Researcher: The target is the bacterial HTH-type transcriptional regulator SarZ: MKNKEFDFSKMICFLLNSTSNAMIREYRPHLEEFQLTYPQYLVMMTLWNNDNILIKDISKETFFDSATLTPILKRLEEKSYIIRTQSLYDERGKIIKLTKEGKDLKDKTAHIFKNMECKIELSNEEQEDIIKICNKILSKLGN
The starting minibinder is: GLEELKNKFMDALNRGDTDEAAKILEEMADLVEKEGEKISKWDIEEIADQVSVVVYNQGLDPEDAEELYEALKDLQEKALQ

Co-folded model of the target and the binder:
Amino acid sequence: MKNKEFDFSKMICFLLNSTSNAMIREYRPHLEEFQLTYPQYLVMMTLWNNDNILIKDISKETFFDSATLTPILKRLEEKSYIIRTQSLYDERGKIIKLTKEGKDLKDKTAHIFKNMECKIELSNEEQEDIIKICNKILSKLGN
Amino acid sequence: GLEELKNKFMDALNRGDTDEAAKILEEMADLVEKEGEKISKWDIEEIADQVSVVVYNQGLDPEDAEELYEALKDLQEKALQ
């Protein structure tokens, strides 16, 4: 019987990373139907909340830098879900706007959150606790 | 198969094992080229998006990032053949 110096089942960093990876894998078959990757889906959700915004605004919401976002936005534009236009206030800034098809995608994908909720079966209290704890950790580590 | 390799790739990449992640991309490229297995455009996008996200989130140095990007480019080129 081995005694573990490090008990992974109690390591917060290991558990959070493992949980995030598992949830992203569970999203995959549902997003595939709409030809979306999980990072693309996060960008779309940002725009569904607040359309017609700068790349830096998307960066703040998703925690992706602009170098990470640029190829993601290009792929979404190639799918005709968004357009990218020049900002009137910053000639090097791009404004991201949903197309009609990008707006329509919100309702077509609405069931994806429900499928995740059904799968993981967390109570409302458990969800609130996880959200509170994660935001506390992020505030301490500089996000 | 390609699905299992993709899952292994995602795990290696997300834990920061860039050498293993690049090796798995090469194995996927070999299956596509040498065994005639097909990889969808969506799978390529998922891999590419995740590489970009992990390079940023883990602060990979330029040498490790370039290794991943070179392996990804090879897979993309072979998928187009």
Where do they meet?

Modeller: Mainly along the binder's helix 3. Its Trp42 lies against target Arg28, Glu32, Gln35 and Leu36, its Glu45, Glu46 and Asp49 pair with target Lys79, Arg28 and Arg75 respectively, and its Val53 and Tyr56 reach target Phe64. Binder helix 1 meets the target's Asn21, Arg25 and Arg28. All structures and outcomes here come from computational assessment of the interface, not from experiments.

Researcher: What do the binder replacements p.Glu3Leu, p.Tyr56His and p.Asn57His do?

Modeller: The variant ranks about the same, so the start remains the incumbent. Leu3 loses the salt bridge to target Arg28. His56 leaves target Phe64, while His57 settles against it and hydrogen-bonds to the neighbouring Phe63 backbone. Losses and gains may cancel.

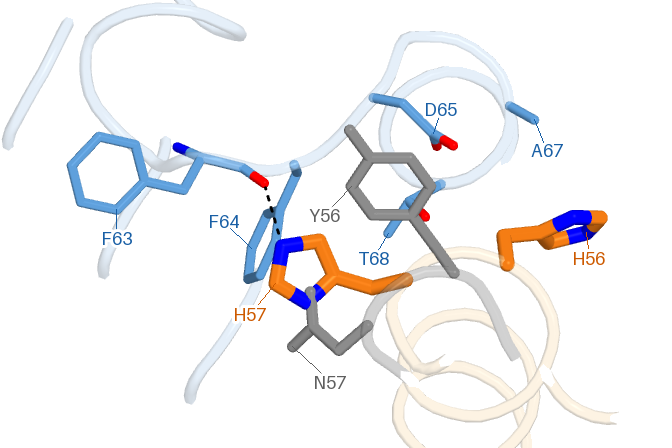
p.Tyr56His and p.Asn57His near Phe63, Phe64 and Asp65, with old side chains gray, new ones orange and target residues blue. These views use one predicted model apiece and draw its polar contacts as dashes; the text follows the consensus of the predictions, so the two can differ.

Researcher: And p.Asn14Gln, p.Glu45Gln and p.Asp49Glu?

Modeller: They rank far worse, with no reliable pose from which to read new contacts. Gln45 lacks the charge that paired with target Lys79. Glu49 keeps its charge, but may be too long for aspartate's hydrogen bonds to target Thr37 and Gln40.

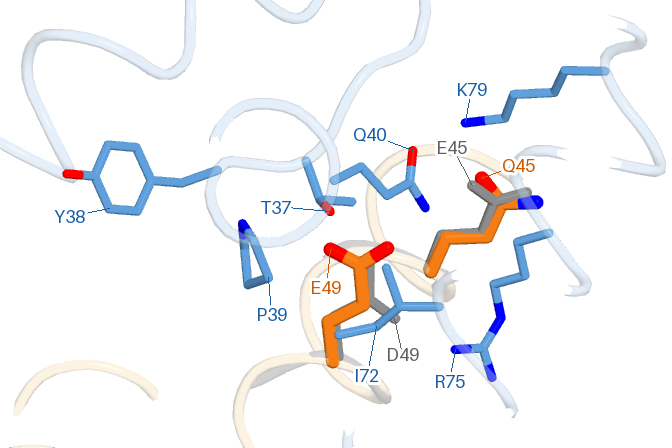
p.Asp49Glu and p.Glu45Gln overlaid on the incumbent's pose, near target Thr37, Gln40, Arg75 and Lys79.

Researcher: What about p.Arg15Asn, p.Glu46Gln and p.Asp49His?

Modeller: A much weaker binder is expected, and its placement is uncertain. Arg15 has no steady contact to lose, so suspicion falls on removing the acids that face target Arg28 and Arg75.

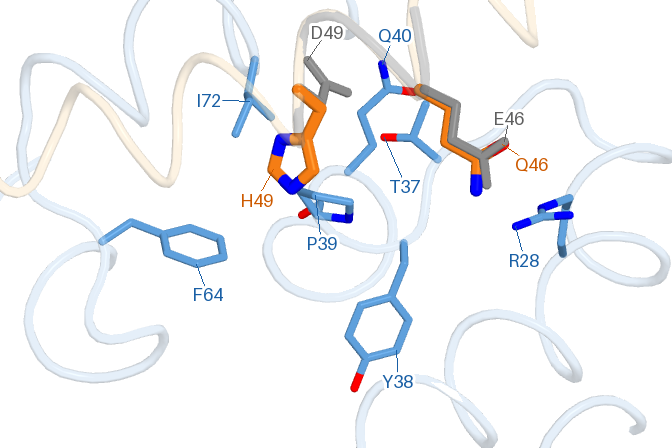
p.Asp49His and p.Glu46Gln overlaid on the incumbent's pose, near target Arg28, Thr37 and Gln40.

Researcher: Suppose we take p.Glu3Arg, p.Asn14Phe and p.Asp49Asn.

Modeller: That is predicted to impair binding greatly, leaving no dependable pose. Asn49 keeps aspartate's shape without its charge for target Arg75, and Phe14's ring cannot replace the hydrogen bond to target Asn21. Either could contribute.

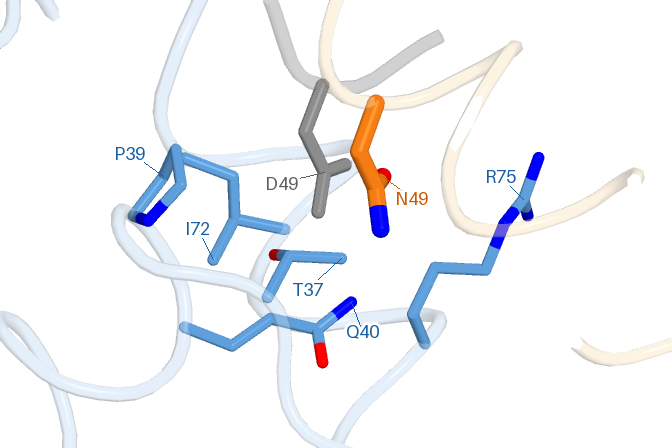
p.Asp49Asn beside target Thr37, Gln40 and Arg75.

Researcher: How do p.Trp42Asp, p.Val53Phe and p.Lys73Leu fare?

Modeller: They rank much worse, and the docking is unresolved. Asp42 would put an acid near target Glu32 in place of a broad nonpolar surface, and Phe53 may crowd target Pro39 and Phe64. Binder Lys73 has no lasting target contact.

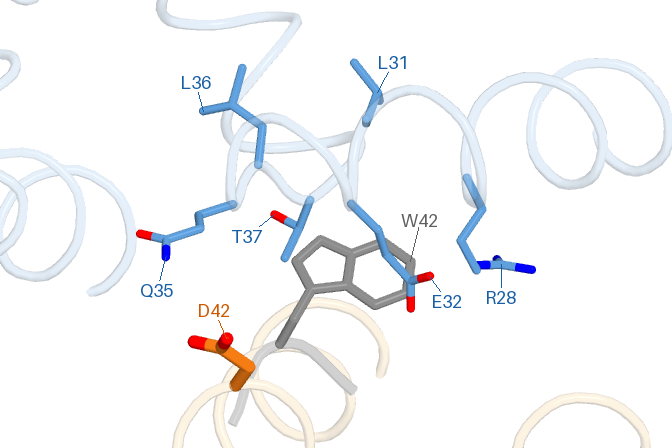
p.Trp42Asp beside target Arg28, Glu32, Gln35 and Leu36.

Researcher: What follows from p.Asp11Ile, p.Glu46Leu and p.Val53Ala?

Modeller: A far weaker binder is expected, without a trustworthy pose. The acids pairing with target Arg25 and Arg28 disappear, and alanine may be too small to fill valine's space against target Phe64.

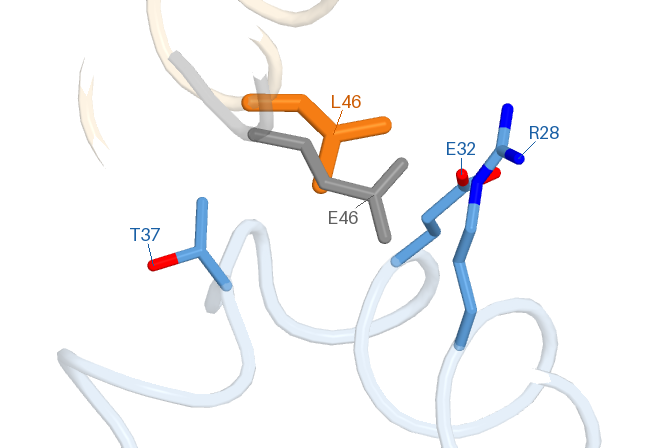
p.Glu46Leu beside target Arg28, Glu32 and Thr37.

Researcher: And p.Asn7Asp, p.Trp42Ile and p.Tyr56Asn?

Modeller: This step ranks better and becomes the incumbent. Ile42 still rests on target Glu32, Gln35 and Leu36, though it loses Arg28 and the Leu36 backbone hydrogen bond, so a large ring seems unnecessary. Asn56 shifts to target Ala67, and Asp7 makes no steady contact. Binder Lys6 gains a salt bridge with target Glu32, which binder Asp43 also approaches, like charge to like. No single replacement can be credited.

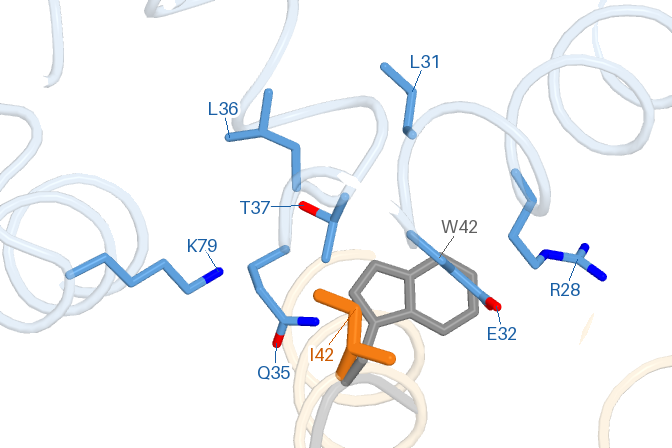
p.Trp42Ile beside target Arg28, Glu32, Gln35 and Leu36.

Researcher: From there, what about p.Lys6His, p.Glu46Met and p.Asn56Val?

Modeller: They are predicted to impair binding. His6 trades the salt bridge with target Glu32 for packing against Arg28. Met46 retains glutamate's packing and adds target Glu32, but brings no charge. Val56 only grazes the target, and binder Ser52's backbone loses its hydrogen bond to target Thr68. Extra packing apparently fails to repay the polar losses.

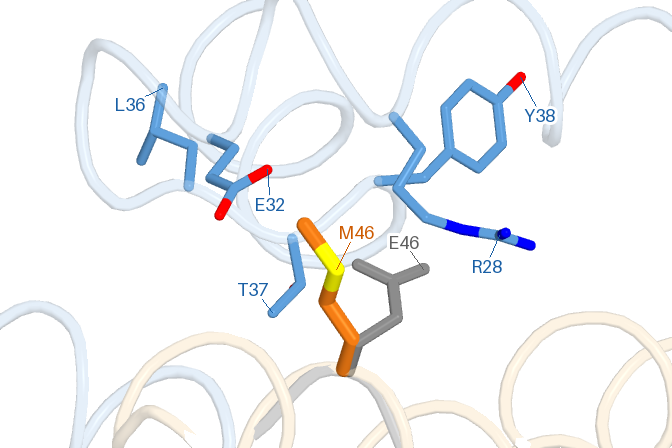
p.Glu46Met beside target Arg28, Glu32 and Thr37.

Researcher: How about p.Lys6Arg, p.Met10Tyr and p.Glu46Arg?

Modeller: The variant ranks worse. Arg46 takes over the salt bridge to target Glu32 as position 6 disengages, but it sits near target Arg28, which probably repels it. Tyr10, like methionine, merely brushes that arginine. Binder Asn14 also loses its hydrogen bond to target Asn21.

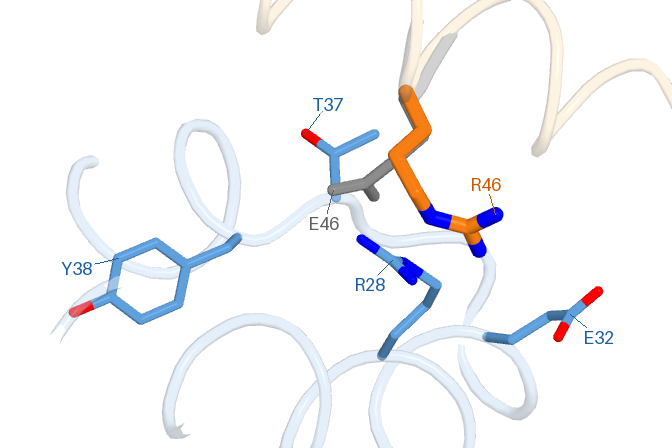
p.Glu46Arg beside target Arg28 and Glu32.

Researcher: What happens with p.Lys6Trp, p.Glu45Trp and p.Glu46Gln?

Modeller: Predicted binding is severely impaired, and no clear pose emerges. The tryptophans cannot reproduce the salt bridges to target Glu32 and Lys79, and Trp45 may be too bulky beside target Gln40 and Arg75.

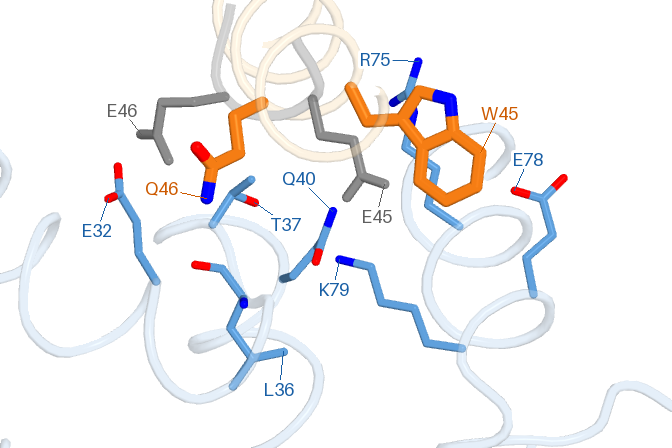
p.Glu45Trp and p.Glu46Gln overlaid on the incumbent's pose, near target Gln40, Arg75 and Lys79.

Researcher: And p.Asn14Phe, p.Glu46Asp and p.Asp49Thr?

Modeller: These rank far worse, with the binder's position unsettled. Thr49 cannot form a salt bridge with target Arg75, Asp46 shortens a side chain lying along target Arg28 and Thr37, and Phe14 removes the amide facing target Asn21.

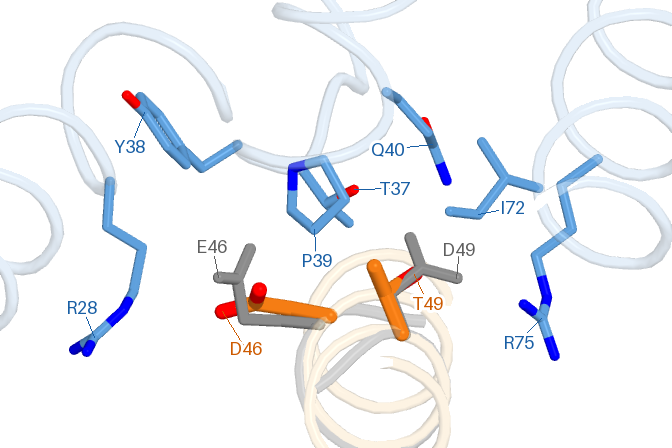
p.Asp49Thr and p.Glu46Asp overlaid on the incumbent's pose, near target Arg28, Thr37 and Arg75.

Researcher: What of p.Ile42Met, p.Asn56Ser and p.Asn57Lys?

Modeller: A weaker binder is expected. Met42 covers the same residues as isoleucine. Ser56 gains a hydrogen bond to target Asp65, and binder Glu46 another to the target's Tyr38 backbone. However, Lys57 loses asparagine's bonds to target Thr68 and the Phe63 backbone, and binder Lys6 releases target Glu32. Those losses plausibly dominate.

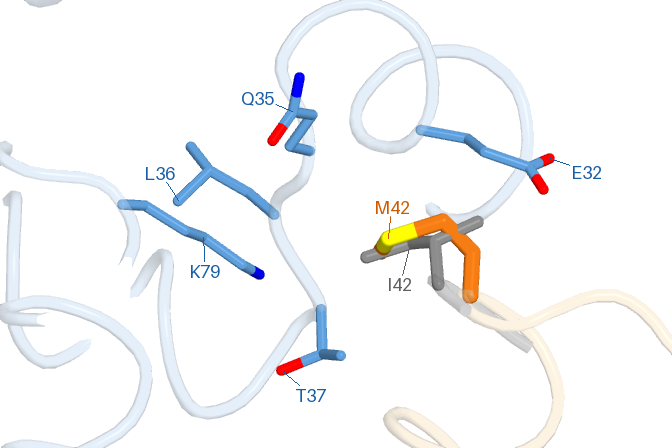
p.Ile42Met beside target Glu32, Gln35 and Leu36.

Researcher: What comes of p.Asn14Thr, p.Asp43Glu and p.Gln50Trp?

Modeller: They are predicted to improve binding, making a new incumbent. Where Gln50 had no steady contact, Trp50 nestles against target Ile24, Tyr38 and Pro39. Covering that hydrophobic patch is a likely benefit, though not an isolated one. Thr14 hydrogen-bonds to target Asn17 and Asn21, while Glu43 stays near the like charge of target Glu32. The binder's Asp7, Asp11 and Glu46 also gain contacts, with target Arg25, Asn21 and the Tyr38 backbone respectively.

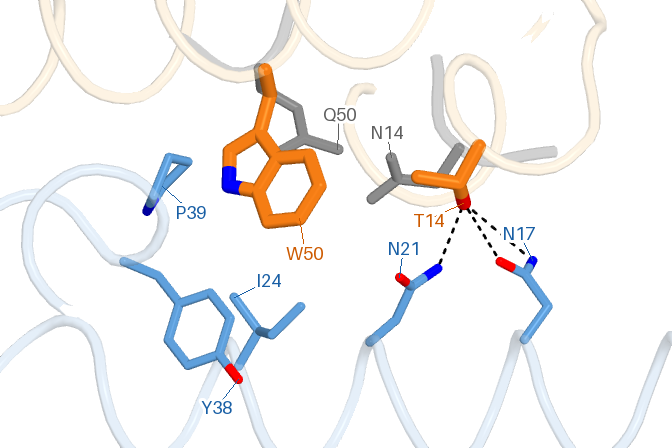
p.Asn14Thr and p.Gln50Trp beside target Asn17, Asn21, Ile24, Tyr38 and Pro39.

Researcher: Then p.Asp7Ser, p.Arg15Gln and p.Glu43Asn?

Modeller: That combination ranks worse. Asp7 now lies on target Arg25 and pairs with Arg28, whereas Ser7 only skims Arg25. Gln15 stays marginal, and binder Asn56 and Asn57 lose contacts with target Ala67 and Thr68. Removing the like charge at position 43 apparently does not compensate.

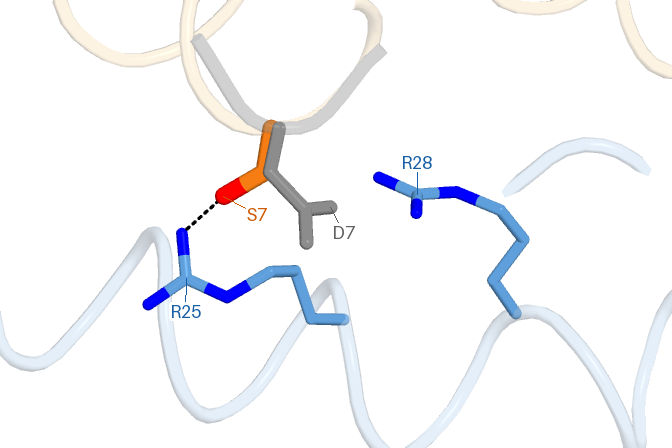
p.Asp7Ser beside target Arg25 and Arg28.

Researcher: How do p.Thr14Asp, p.Glu46Ala and p.Asp49Ser compare?

Modeller: They rank far worse and give no credible pose. Ala46 strips most of a side chain that packs against target Arg28 and Thr37, and Ser49 offers no charge to target Arg75. Every variant so far that replaces Asp49 fares this badly, though always with other replacements present.

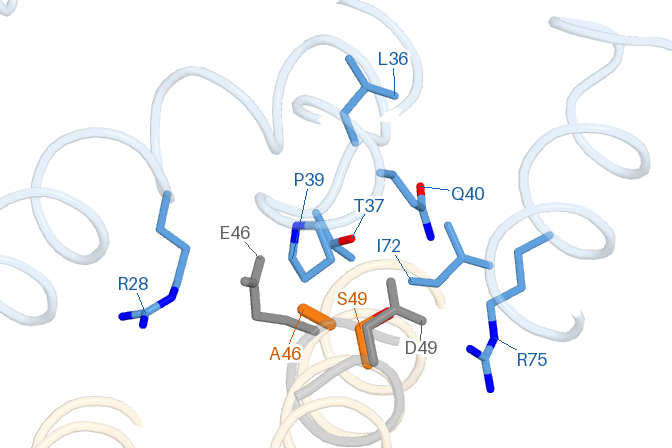
p.Asp49Ser and p.Glu46Ala overlaid on the incumbent's pose, near target Arg28, Thr37 and Arg75.

Researcher: What about p.Asp7Asn, p.Trp50Gln and p.Asn56Tyr?

Modeller: Restoring these starting residues is predicted to impair binding. Gln50 touches target Pro39 but abandons Ile24 and Tyr38, consistent with the ring being useful. Asn7 offers target Arg28 a hydrogen bond instead of a salt bridge. Tyr56 moves to target Asp65, and both it and binder Asn57 lack the incumbent's hydrogen bonds to target Thr68.

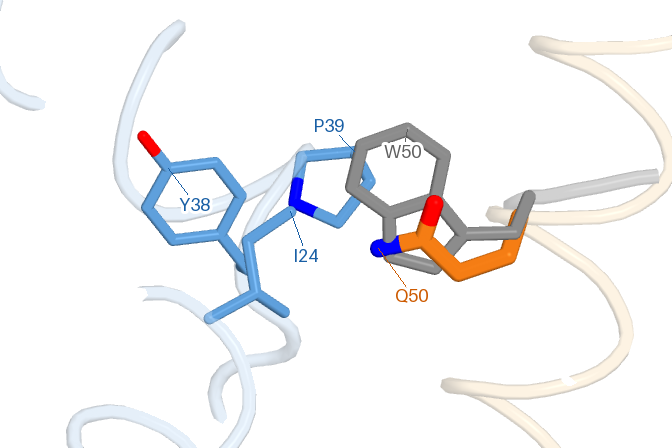
p.Trp50Gln beside target Ile24, Tyr38 and Pro39.

Researcher: And p.Glu43Arg, p.Glu46Asp and p.Val53Leu?

Modeller: A much weaker binder is expected, with no convincing pose. Arg43 might seem suited to target Glu32, but Asp46 may fall short of glutamate's contacts, and Leu53 may not fit valine's space against target Phe64 and Thr68.

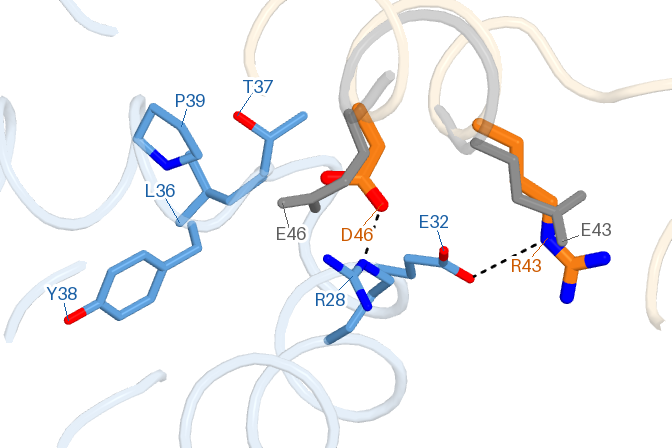
p.Glu46Asp and p.Glu43Arg beside target Arg28, Glu32 and Thr37.

Researcher: What do p.Glu3Arg, p.Lys6Glu and p.Arg15Ser do?

Modeller: They rank better and carry forward into the incumbent. Glu3 and Lys6 had little contact left. Now Arg3 pairs with target Glu32 and Glu6 with target Arg28, which binder Glu46 also bridges. This charge matching seems to outweigh having Arg3 near target Arg28 and Glu46 near target Glu32. Ser15, like arginine, only brushes target Asn17.

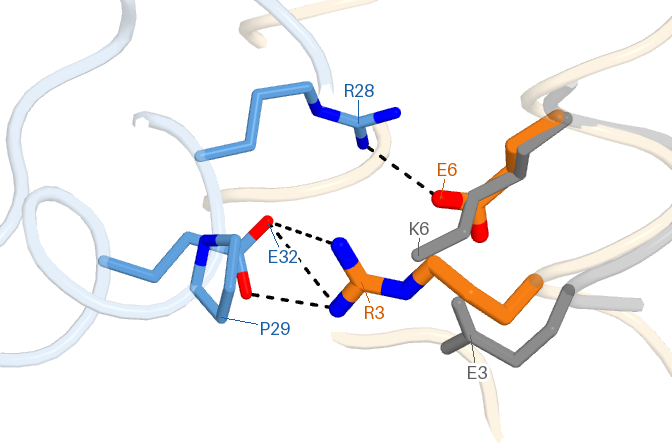
p.Glu3Arg and p.Lys6Glu beside target Arg28 and Glu32.

Researcher: And p.Glu45Phe, p.Val53Glu and p.Asn57Arg?

Modeller: They rank far worse, with no dependable placement. Phe45 cannot pair with target Lys79, Glu53 would press a charge against target Phe64, and Arg57 may be too long for asparagine's hydrogen bonds.

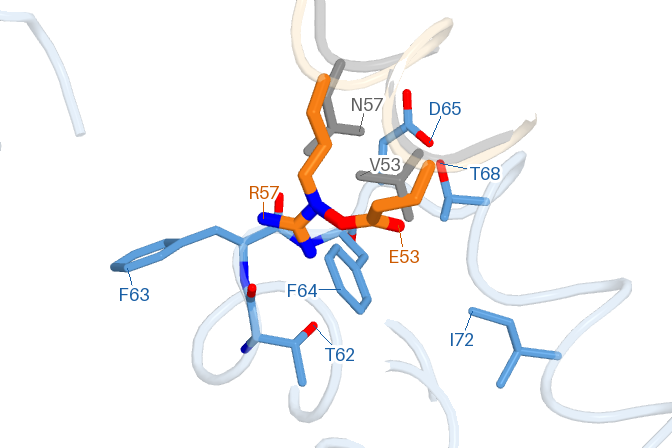
p.Asn57Arg and p.Val53Glu overlaid on the incumbent's pose, near target Phe63, Phe64 and Thr68.

Researcher: Which design is best overall?

Modeller: The one carrying p.Glu3Arg, p.Lys6Glu, p.Asn7Asp, p.Asn14Thr, p.Arg15Ser, p.Trp42Ile, p.Asp43Glu, p.Gln50Trp and p.Tyr56Asn. It ranks far better than the start, with a confidently predicted interface: GLRELEDKFMDALTSGDTDEAAKILEEMADLVEKEGEKISKIEIEEIADWVSVVVNNQGLDPEDAEELYEALKDLQEKALQ

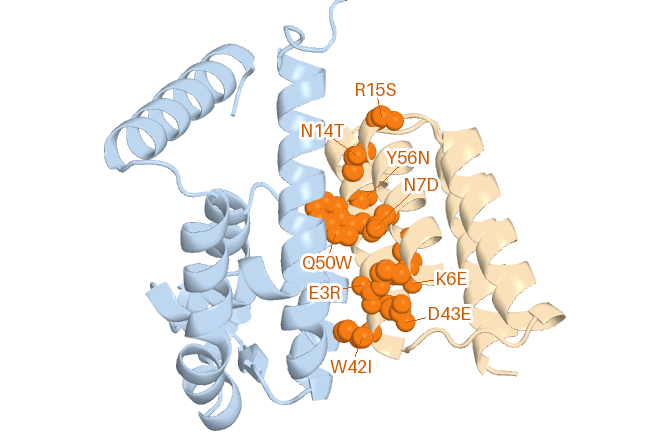
The final complex, with the target pale blue, the binder pale orange and side chains differing from the start as orange spheres.

Researcher: What does this target want from a binder?

Modeller: The predictions favor an acidic core on helix 3: Glu45 for target Gln40 and Lys79, Glu46 for target Arg28, and Asp49 for target Thr37, Gln40 and Arg75. Around it they favor nonpolar packing, with Ile42 on target Leu36, Trp50 on target Ile24, Tyr38 and Pro39, and a compact Val53 on target Phe64. Asparagines at binder positions 56 and 57 supply hydrogen bonds to target Thr68.

On helix 1, they favor acids at positions 6, 7 and 11 facing the target's Arg25 and Arg28, Arg3 facing its Glu32, and a small polar Thr14 by its Asn17 and Asn21.

They disfavor neutralizing or resizing the core acids and replacing Val53, even conservatively. Because replacements always come in groups, these preferences remain inferences.